The target is the crossover junction endodeoxyribonuclease RuvC from a Pseudomonadota bacterium: MISRASRIIAIDPGIRVTGYGILEKRGEKMIVLASGTIRNTPRLSHAKKLAHIHSSVSDLLEEYLPRGFVLEDIFYRKNIKSTVTLGEVRGICSLAAAQRDIPVTTYAARRVKKAVVGNGGADKSQVQKMVQILLDLEEPPTPLDVSDALALGITYFHDILIFPSEK

The starting design is a 71-residue minibinder: NERLLRRMYFIYRRVRKEVDDPDFEKRLEDIYRRHLRLLKQVSDPQFGQVIFNTFLMAIGYFQREYRREQQ

Structure prediction before any mutation:
Amino acid sequence: MISRASRIIAIDPGIRVTGYGILEKRGEKMIVLASGTIRNTPRLSHAKKLAHIHSSVSDLLEEYLPRGFVLEDIFYRKNIKSTVTLGEVRGICSLAAAQRDIPVTTYAARRVKKAVVGNGGADKSQVQKMVQILLDLEEPPTPLDVSDALALGITYFHDILIFPSEK
Amino acid sequence: NERLLRRMYFIYRRVRKEVDDPDFEKRLEDIYRRHLRLLKQVSDPQFGQVIFNTFLMAIGYFQREYRREQQ
């Protein structure tokens, strides 16, 4: 179910810190148009944290008008509470995309690591290094939340280079 | 990564022979030079293989696009 989108937003969801990247395929190249984080203070209520993330993602979608939306697939976390929280953040991110009829693509962490590093068990510093190299960035992408979001975007574009969605 | 560098050059040369359009020639050269530079930046063979595979993907996409746009 790989989309033909030339511009995408990739999201590394988190209640405290959500990483994002706006990437565009120009021919055979991948260009980063913007990247950064959406941060919540600990003092906000849980509902207000979710609202802030949703409104921030919505603003990015309206500013950059991507045609694809990429998320990391959910995987069991250390505990049920953190897994449920991750699901809630992923849910409001998906909602923002759905409200604008933007298709959502998901990738498992192991799939992303294999695409970017060549090893499904790669550590985050290896992912960060390869994200920098593959996107031709002068500095390592920071924080790691941004690196992880960009890695999702790279994985998406690798898929459409191998499996072009249009003949 | 010296083996991968030689393979990348060979593939570039082979594909170049099939291209007869200045704009596509420049795009092909840009693909090759970019991946050459990237491959020279890494010493880890695993990273090198990813860069080489990315080069192959870009070449494949390029060839499909070129063939579609030419007679």
């Amino acid at each position: 179910m790989i989309s033909r989108a030339s511009r995408i937003i990739a999201i590394d969801p988190g209640i405290r810190v959500t990483g994002y990247g706006i990437l565009e395929k120009r021919g055979e190249k991948m260009i980063v148009l913007a990247s950064g984080t959406i941060r919540n203070t600990p003092r906000l209520s849980h509902a207000k944290k979710l609202a802030h993330i949703h409104s921030s993602v919505s603003d990015l979608l309206e500013e950059y008008l991507p045609r694809g939306f990429v998320l990391e697939d959910i995987f069991y976390r250390k505990n049920i509470k953190s897994t449920v929280t991750l699901g809630e953040v992923r849910g409001i991110c998906s909602l923002a995309a759905a409200q604008r009829d933007i298709p959502v693509t998901t990738y498992a962490a192991r799939r992303v690591k294999k695409a970017v590093v060549g090893n499904g068990g790669a550590d985050k510093s290896q992912v960060q290094k390869m994200v920098q190299i593959l996107l031709d960035l002068e500095e390592p992408p920071t924080p790691l939340d941004v690196s992880d979001a960009l890695a999702l975007g790279i994985t998406y574009f690798h898929d459409i280079l191998i499996f072009p969605s249009e003949k | 990564n010296e083996r991968l560098l030689r393979r990348m050059y060979f593939i570039y040369r082979r594909v170049r022979k099939e291209v007869d359009d200045p704009d596509f020639e420049k795009r092909l050269e840009d693909i090759y030079r970019r991946h050459l530079r990237l491959l020279k930046q890494v010493s880890d063979p695993q990273f090198g293989q990813v860069i080489f595979n990315t080069f192959l993907m870009a070449i494949g996409y390029f060839q499909r696009e070129y063939r579609r746009e030419q007679q």

The target site combines nonpolar helical residues, including Val117, Met130, Ile133, Leu134 and Leu161, with charged ones such as Glu28, Lys129 and Asp136. The binder faces it with its second and third helices.

All structures and outcomes here are computed by a prediction model, and real binding may differ. Every change is made to the binder, and each variant is compared with the parent sequence, the best design so far.

## Variant 1: Ile51 and Thr54

Problem: Binder Ile51 grazes target Met130, Ile133 and Leu134, while Thr54 grazes Leu134 and His158. Is Ile51 to Val with Thr54 to Asn a predicted improvement or regression?

Solution: A regression, with no reliable placement on the target. A shorter side chain and a more polar one may suit this nonpolar patch poorly.

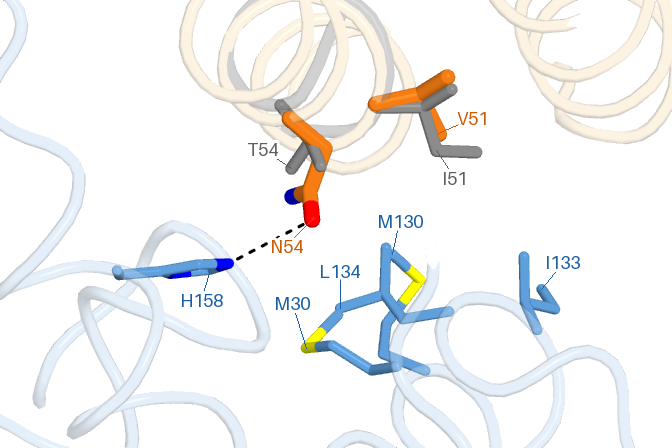
Ile51 to Val and Thr54 to Asn near target Met130, Leu134 and His158, with old side chains gray, new ones orange and target residues blue. Each close-up shows one of several predicted models, with close polar atoms joined by dashes; the text counts only contacts that most of the models share.

## Variant 2: Met8

Problem: Met8, in the first helix, has no lasting target contact. Would Met8 to Leu improve predicted binding?

Solution: Probably not; it looks unchanged. Leucine also stays clear of the target, which likely explains the indifference.

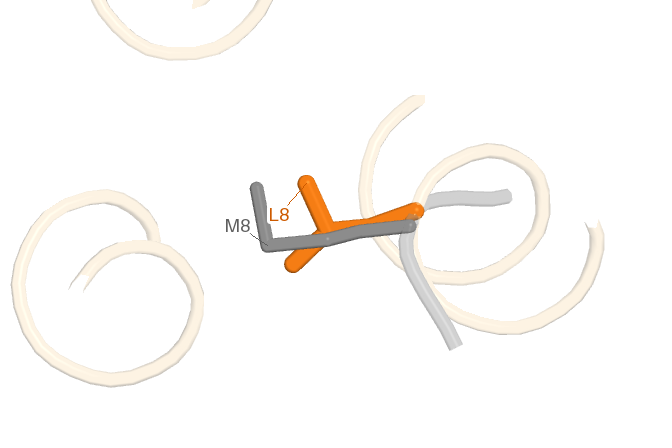
Met8 to Leu, with no target residue close enough to draw.

## Variant 3: Arg27

Problem: Arg27, in the second helix, forms a salt bridge with target Glu28. True or false: Arg27 to Thr would cost predicted binding.

Solution: True, and heavily. The model cannot place this variant confidently. Short, neutral threonine cannot form the bridge, which may be an anchor.

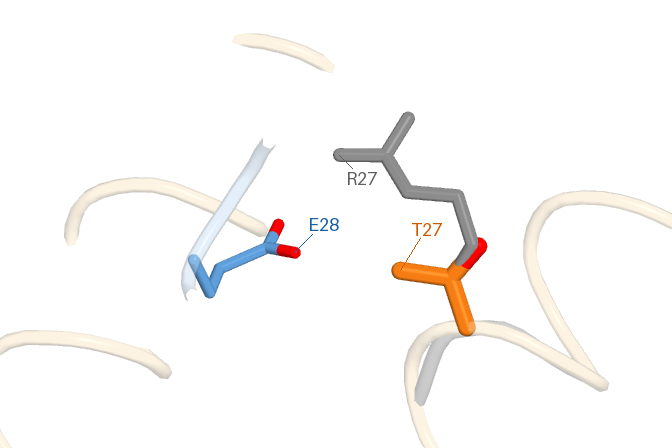
Arg27 to Thr near target Glu28, laid onto the parent's pose.

## Variant 4: Phe47

Problem: Phe47, in the third helix, rests against target Val117, Gln126, Lys129 and Met130. Is Phe47 to Leu an expected improvement or regression?

Solution: A large regression, leaving the pose uncertain. Leucine may give up the ring's broad contact without offering another interaction in return.

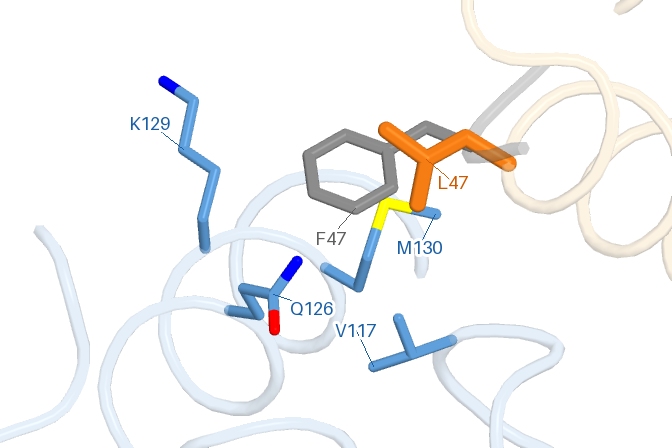
Phe47 to Leu among target Val117, Gln126, Lys129 and Met130.

## Variant 5: Met57 and Glu65

Problem: In the third helix, Met57 lies against target His158, Leu161 and Ile162, and Glu65 sits near the like-charged target Glu28. Would Met57 to Tyr with Glu65 to His improve predicted binding?

Solution: Probably not; it looks worse, and no dependable pose emerges. Any relief of charge repulsion may be outweighed by replacing flexible methionine with a rigid ring.

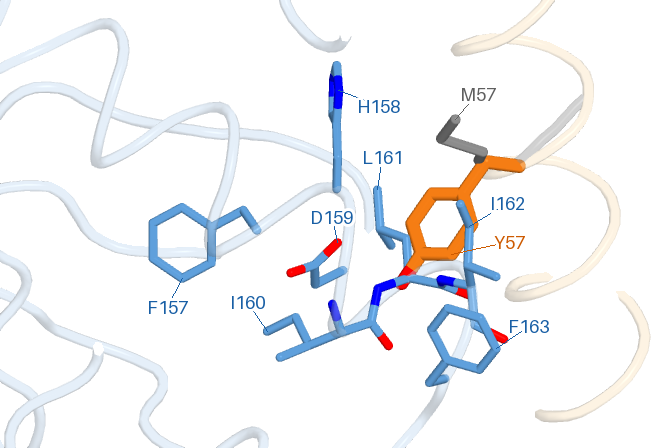
Met57 to Tyr near target His158, Leu161 and Ile162, laid onto the parent's pose.

## Variant 6: Met57 and Arg68

Problem: Met57 has the same partners, while Arg68 makes no consistent target contact. True or false: Met57 to Tyr with Arg68 to Ile would cost predicted binding.

Solution: True; the loss is large and the placement again uncertain. Tyrosine is the shared suspect in these two variants, though it is never tested alone.

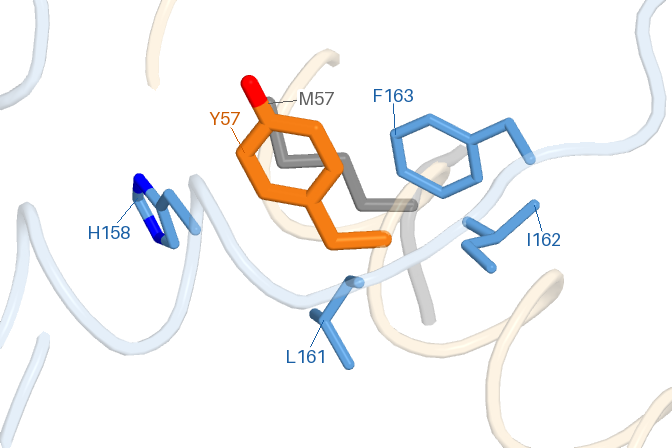
Met57 to Tyr beside target His158, Leu161, Ile162 and Phe163.

## Variant 7: Arg27

Problem: Arg27 pairs with target Glu28. Is Arg27 to Lys a predicted improvement or regression?

Solution: A regression, milder than with threonine, but still without a trustworthy pose. Positive charge alone seems insufficient; arginine's reach and forked hydrogen-bonding tip may matter too.

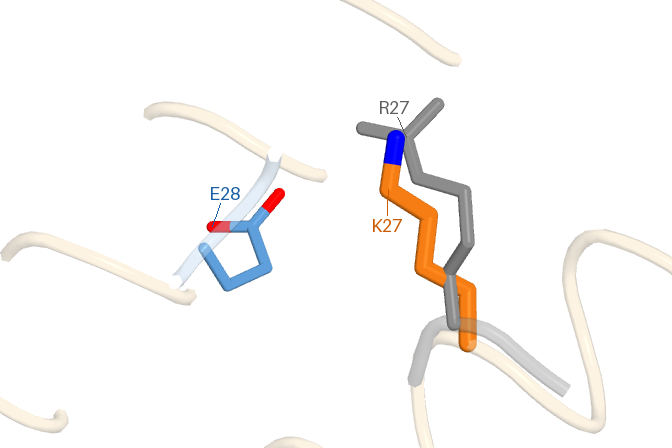
Arg27 to Lys near target Glu28.

## Variant 8: Arg34 and Arg37

Problem: In the second helix, Arg34 brushes target Lys29, and Arg37 forms a salt bridge with target Asp136. Would Arg34 to Asp with Arg37 to Asn improve predicted binding?

Solution: Probably not; it looks worse, and the model settles on no clear placement. Removing two positive charges near the target's acidic loops may be responsible.

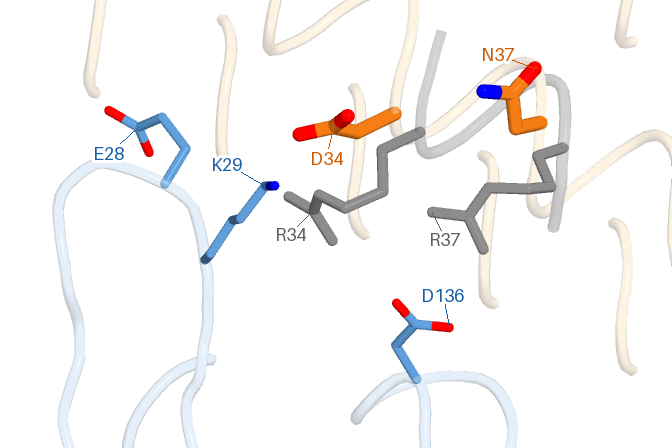
Arg34 to Asp and Arg37 to Asn near target Glu28, Lys29 and Asp136.

## Variant 9: Thr54 and Phe62

Problem: In the third helix, Thr54 only grazes target Leu134 and His158, and Phe62 grazes Glu28. True or false: Thr54 to Phe with Phe62 to Ala would cost predicted binding.

Solution: False; it gains greatly and becomes the parent sequence. Phe54 nestles against target Met30, Leu134, Ile154 and His158, Ala62 remains marginal, and binder Tyr61 picks up target Lys25. The ring probably fills a hydrophobic pocket that threonine leaves open, although the two changes are not separated.

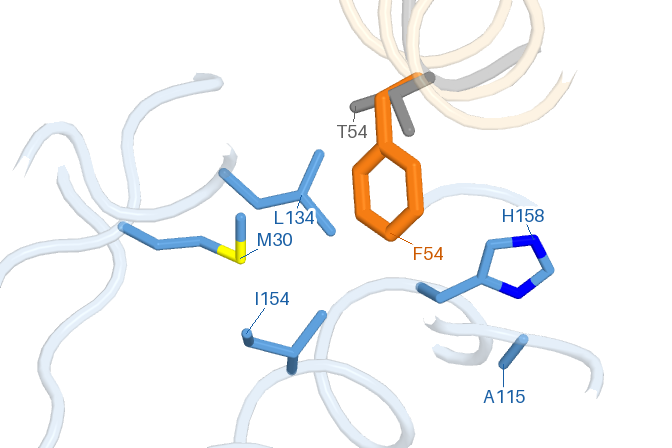
Thr54 to Phe among target Met30, Leu134, Ile154 and His158.

## Variant 10: Gln46 and Met57

Problem: Gln46 skims target Val117 and Asn119, while Met57 rests on His158, Leu161 and Ile162. Is Gln46 to Phe with Met57 to Leu an expected improvement or regression?

Solution: Neither; it performs on par, and the parent stays. The binder shifts, with Phe46 lying against target Val117 and Gln126 and Leu57 only brushing Leu161 and Ile162. Gains and losses may cancel.

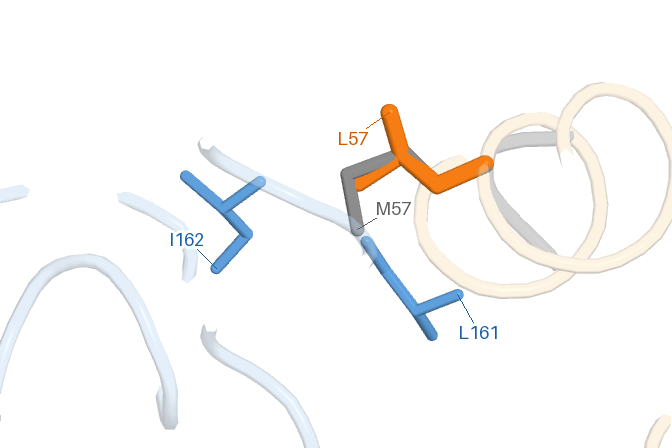
Met57 to Leu near target Leu161 and Ile162, with the old binder laid onto the new pose.

## Variant 11: Val42 and Ala62

Problem: Val42, in a loop, lightly touches target Ile133, as Ala62 does Glu28. Would Val42 to Tyr with Ala62 to Ser improve predicted binding?

Solution: Probably not; it looks far worse. Tyr42 reaches target Lys129 and Ile133, and Ser62 stays peripheral, but binder Arg27 loses its salt bridge and Tyr61 its hydrogen bond to target Lys25. The bulky ring may nudge the binder away from these partners.

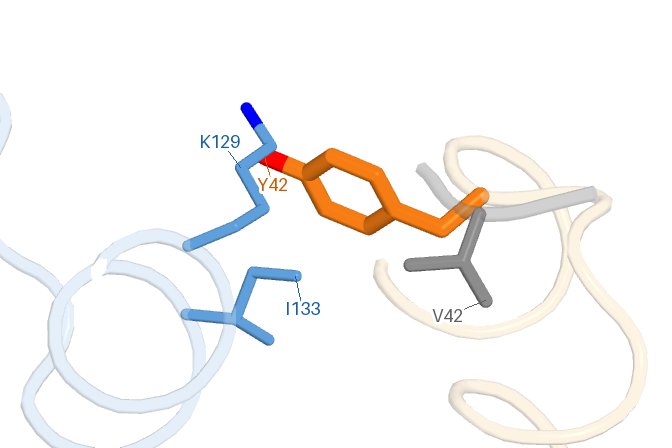
Val42 to Tyr beside target Lys129 and Ile133.

## Variant 12: Ile31 and Ala58

Problem: Ile31 and Ala58, from neighboring helices, both press against target Glu28. True or false: Ile31 to Thr with Ala58 to Ser would cost predicted binding.

Solution: True, binding is expected to weaken. Thr31 hydrogen-bonds to Glu28, but Ser58 makes only slight contact, and binder Phe54 loses target Met30. The new bond apparently does not repay the lost nonpolar fit.

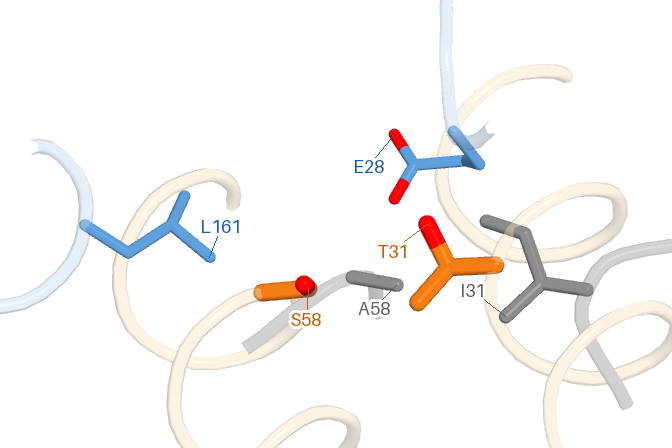
Ile31 to Thr and Ala58 to Ser near target Glu28 and Leu161.

## Variant 13: Arg27 and Phe47

Problem: Arg27 bridges to target Glu28, and Phe47 covers Val117, Gln126, Lys129 and Met130. Is Arg27 to Glu with Phe47 to His a predicted improvement or regression?

Solution: A large regression. Binder Glu27 has no stable target contact, and His47 keeps only Met130. Charge reversal opposite Glu28 is a likely cause, and histidine's reduced contact may add to it.

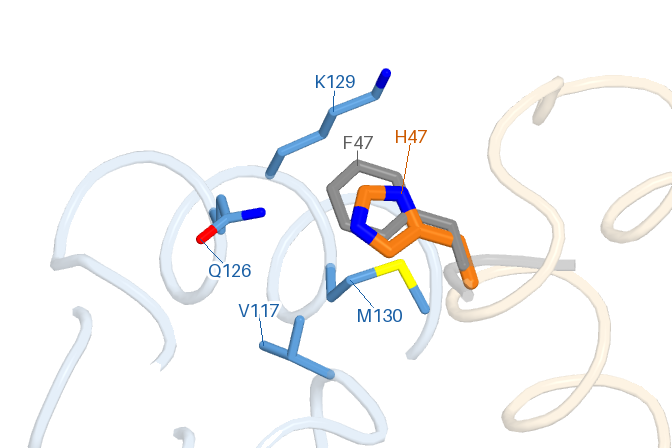
Phe47 to His near target Val117, Gln126, Lys129 and Met130.

## Variant 14: Phe47 and Arg68

Problem: Phe47 covers that same patch, while Arg68 now grazes target Ser165. Would Phe47 to Glu with Arg68 to Ala improve predicted binding?

Solution: Probably, yes, and this becomes the parent sequence. Glu47 keeps target Met130 and forms a salt bridge with Lys129, while binder Gln46 gains a hydrogen bond to the backbone of target Gly118. Ala68 makes no regular contact. Charge pairing, which leucine and histidine cannot offer to lysine, plausibly compensates for the ring, though Ala68 may contribute.

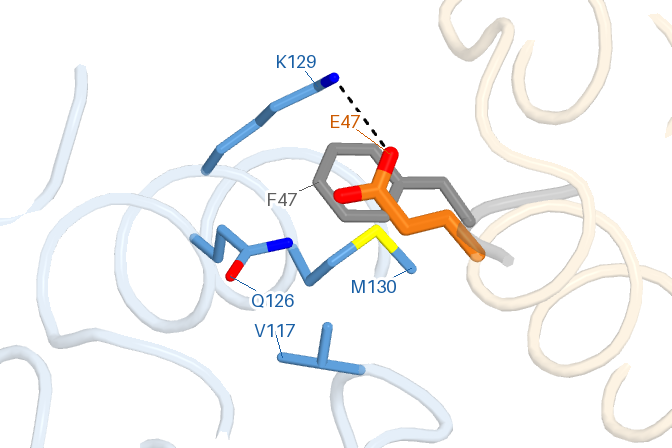
Phe47 to Glu near target Val117, Gln126, Lys129 and Met130.

## Variant 15: Leu38

Problem: Leu38, in the second helix, leans on target Ile133. True or false: Leu38 to Lys would cost predicted binding.

Solution: False; it gains and becomes the parent sequence. Lys38 retains Ile133, hydrogen-bonds to the backbone of target Leu134 and forms a salt bridge with Asp136. Binder Arg34 also gains a bridge to target Glu28. Lysine's carbon chain seems to do leucine's job while its charged tip reaches new partners.

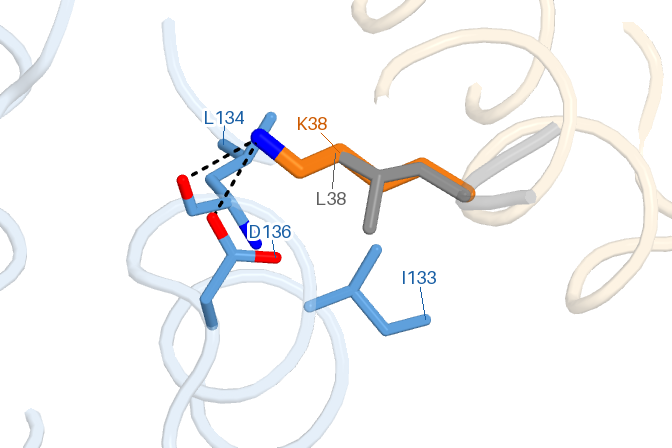
Leu38 to Lys beside target Ile133, Leu134 and Asp136.

## Variant 16: Ile31 and Ala58

Problem: Both residues still flank target Glu28. Is Ile31 to Ser with Ala58 to Val an expected improvement or regression?

Solution: A large regression. Ser31 trades packing for a hydrogen bond to Glu28, Val58 stays against it, and binder Arg34 loses its bridge. Shrinking one side chain and enlarging the other may distort the fit around this glutamate.

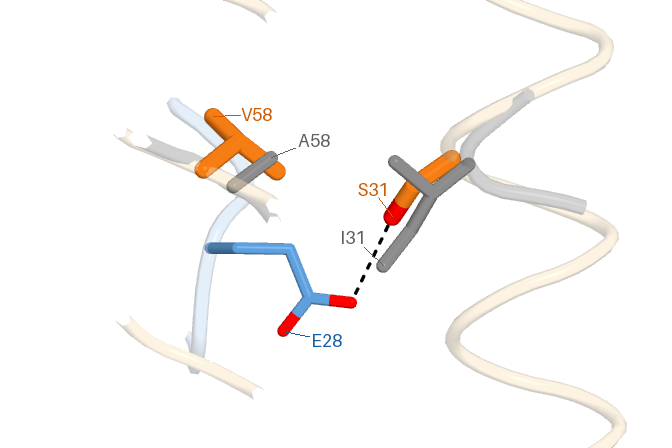
Ile31 to Ser and Ala58 to Val around target Glu28.

## Variant 17: Ile31 and Glu47

Problem: Ile31 contacts target Glu28. Glu47 bridges to target Lys129, touches Met130 and shares a backbone hydrogen bond with Val117. Would Ile31 to Pro with Glu47 to His improve predicted binding?

Solution: Probably not; it looks worse. Pro31 still meets Glu28 and His47 rests on Val117 and Met130, but the salt bridges from binder positions 27 and 47 disappear. Proline may disturb the second helix, and histidine lacks the negative charge.

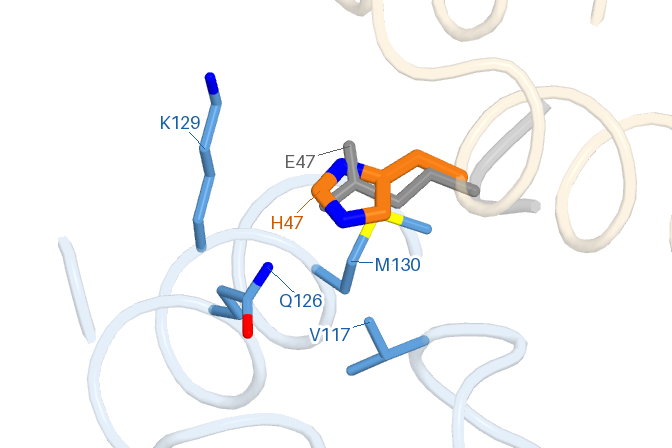
Glu47 to His near target Val117, Gln126, Lys129 and Met130.

## Variant 18: Arg34

Problem: Arg34 bridges to target Glu28 but lies against the like-charged Lys29. True or false: Arg34 to Glu would cost predicted binding.

Solution: False; binding is expected to hold, and the parent stays. Glu34 bridges to target Lys29 but sits near Asp136, apparently exchanging one mix of attraction and repulsion for another. This suggests that variant 8 suffers from aspartate's shorter reach or the loss of Arg37, more than from negative charge at 34.

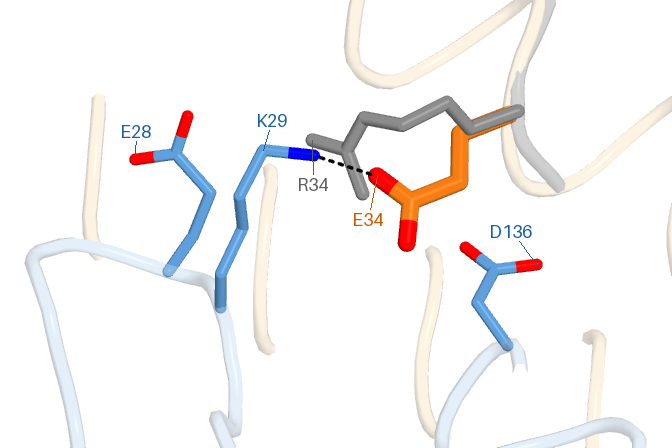
Arg34 to Glu among target Glu28, Lys29 and Asp136.

## Variant 19: Gln41 and Phe54

Problem: Gln41 rests on target Ile133, and Phe54 sits among Met30, Leu134, Ile154 and His158. Is Gln41 to Arg with Phe54 to Trp a predicted improvement or regression?

Solution: Neither; it performs on par, and the parent stays. Arg41 keeps Ile133, while Trp54 keeps phenylalanine's partners and adds target Phe157 and Leu161. The extra contact brings no evident gain, perhaps because phenylalanine already fills the pocket adequately.

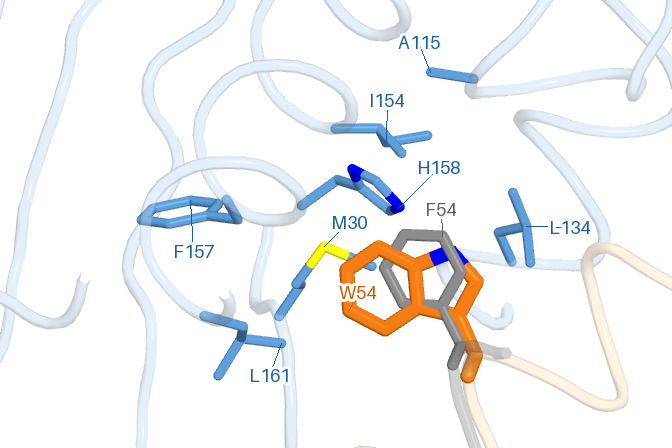
Phe54 to Trp among target Met30, Leu134, Ile154, Phe157, His158 and Leu161.

## What the predictions favor

The best design is variant 15, with a confidently modelled interface and far better predicted binding than the start. It carries Leu38 to Lys, Phe47 to Glu, Thr54 to Phe, Phe62 to Ala and Arg68 to Ala.

Its sequence is: NERLLRRMYFIYRRVRKEVDDPDFEKRLEDIYRRHLRKLKQVSDPQEGQVIFNFFLMAIGYAQREYRAEQQ

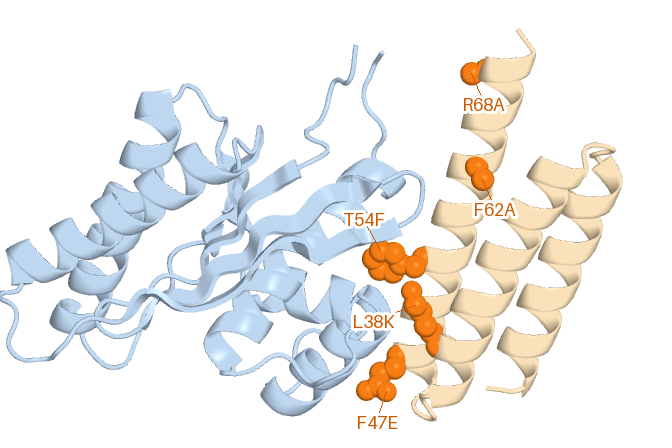
The final complex, with the target pale blue, the binder pale orange and side chains that differ from the start as orange spheres.

The predictions favor a nonpolar center ringed by matched charges. Binder position 54 suits an aromatic side chain, Phe or Trp, in the pocket formed by target Met30, Leu134, Ile154 and His158. Beside it, binder Val50 and Ile51 cover target Met130, and Met57 lies along Leu161 and Ile162.

At the rim, the model favors binder Arg27 opposite target Glu28, Lys38 reaching across Ile133 to Asp136, and Glu47 facing Lys129. Binder Ile31 and Ala58 appear best kept nonpolar and at their present sizes, while position 34 accepts Arg or Glu.

The predictions argue against replacing Arg27, even with lysine, and against leucine at 47. Judging from paired changes only, they also disfavor histidine at 47, tyrosine at 42 or 57, asparagine at 54, and serine, threonine or proline at 31. Throughout, a new contact appears most useful when the existing ones survive it.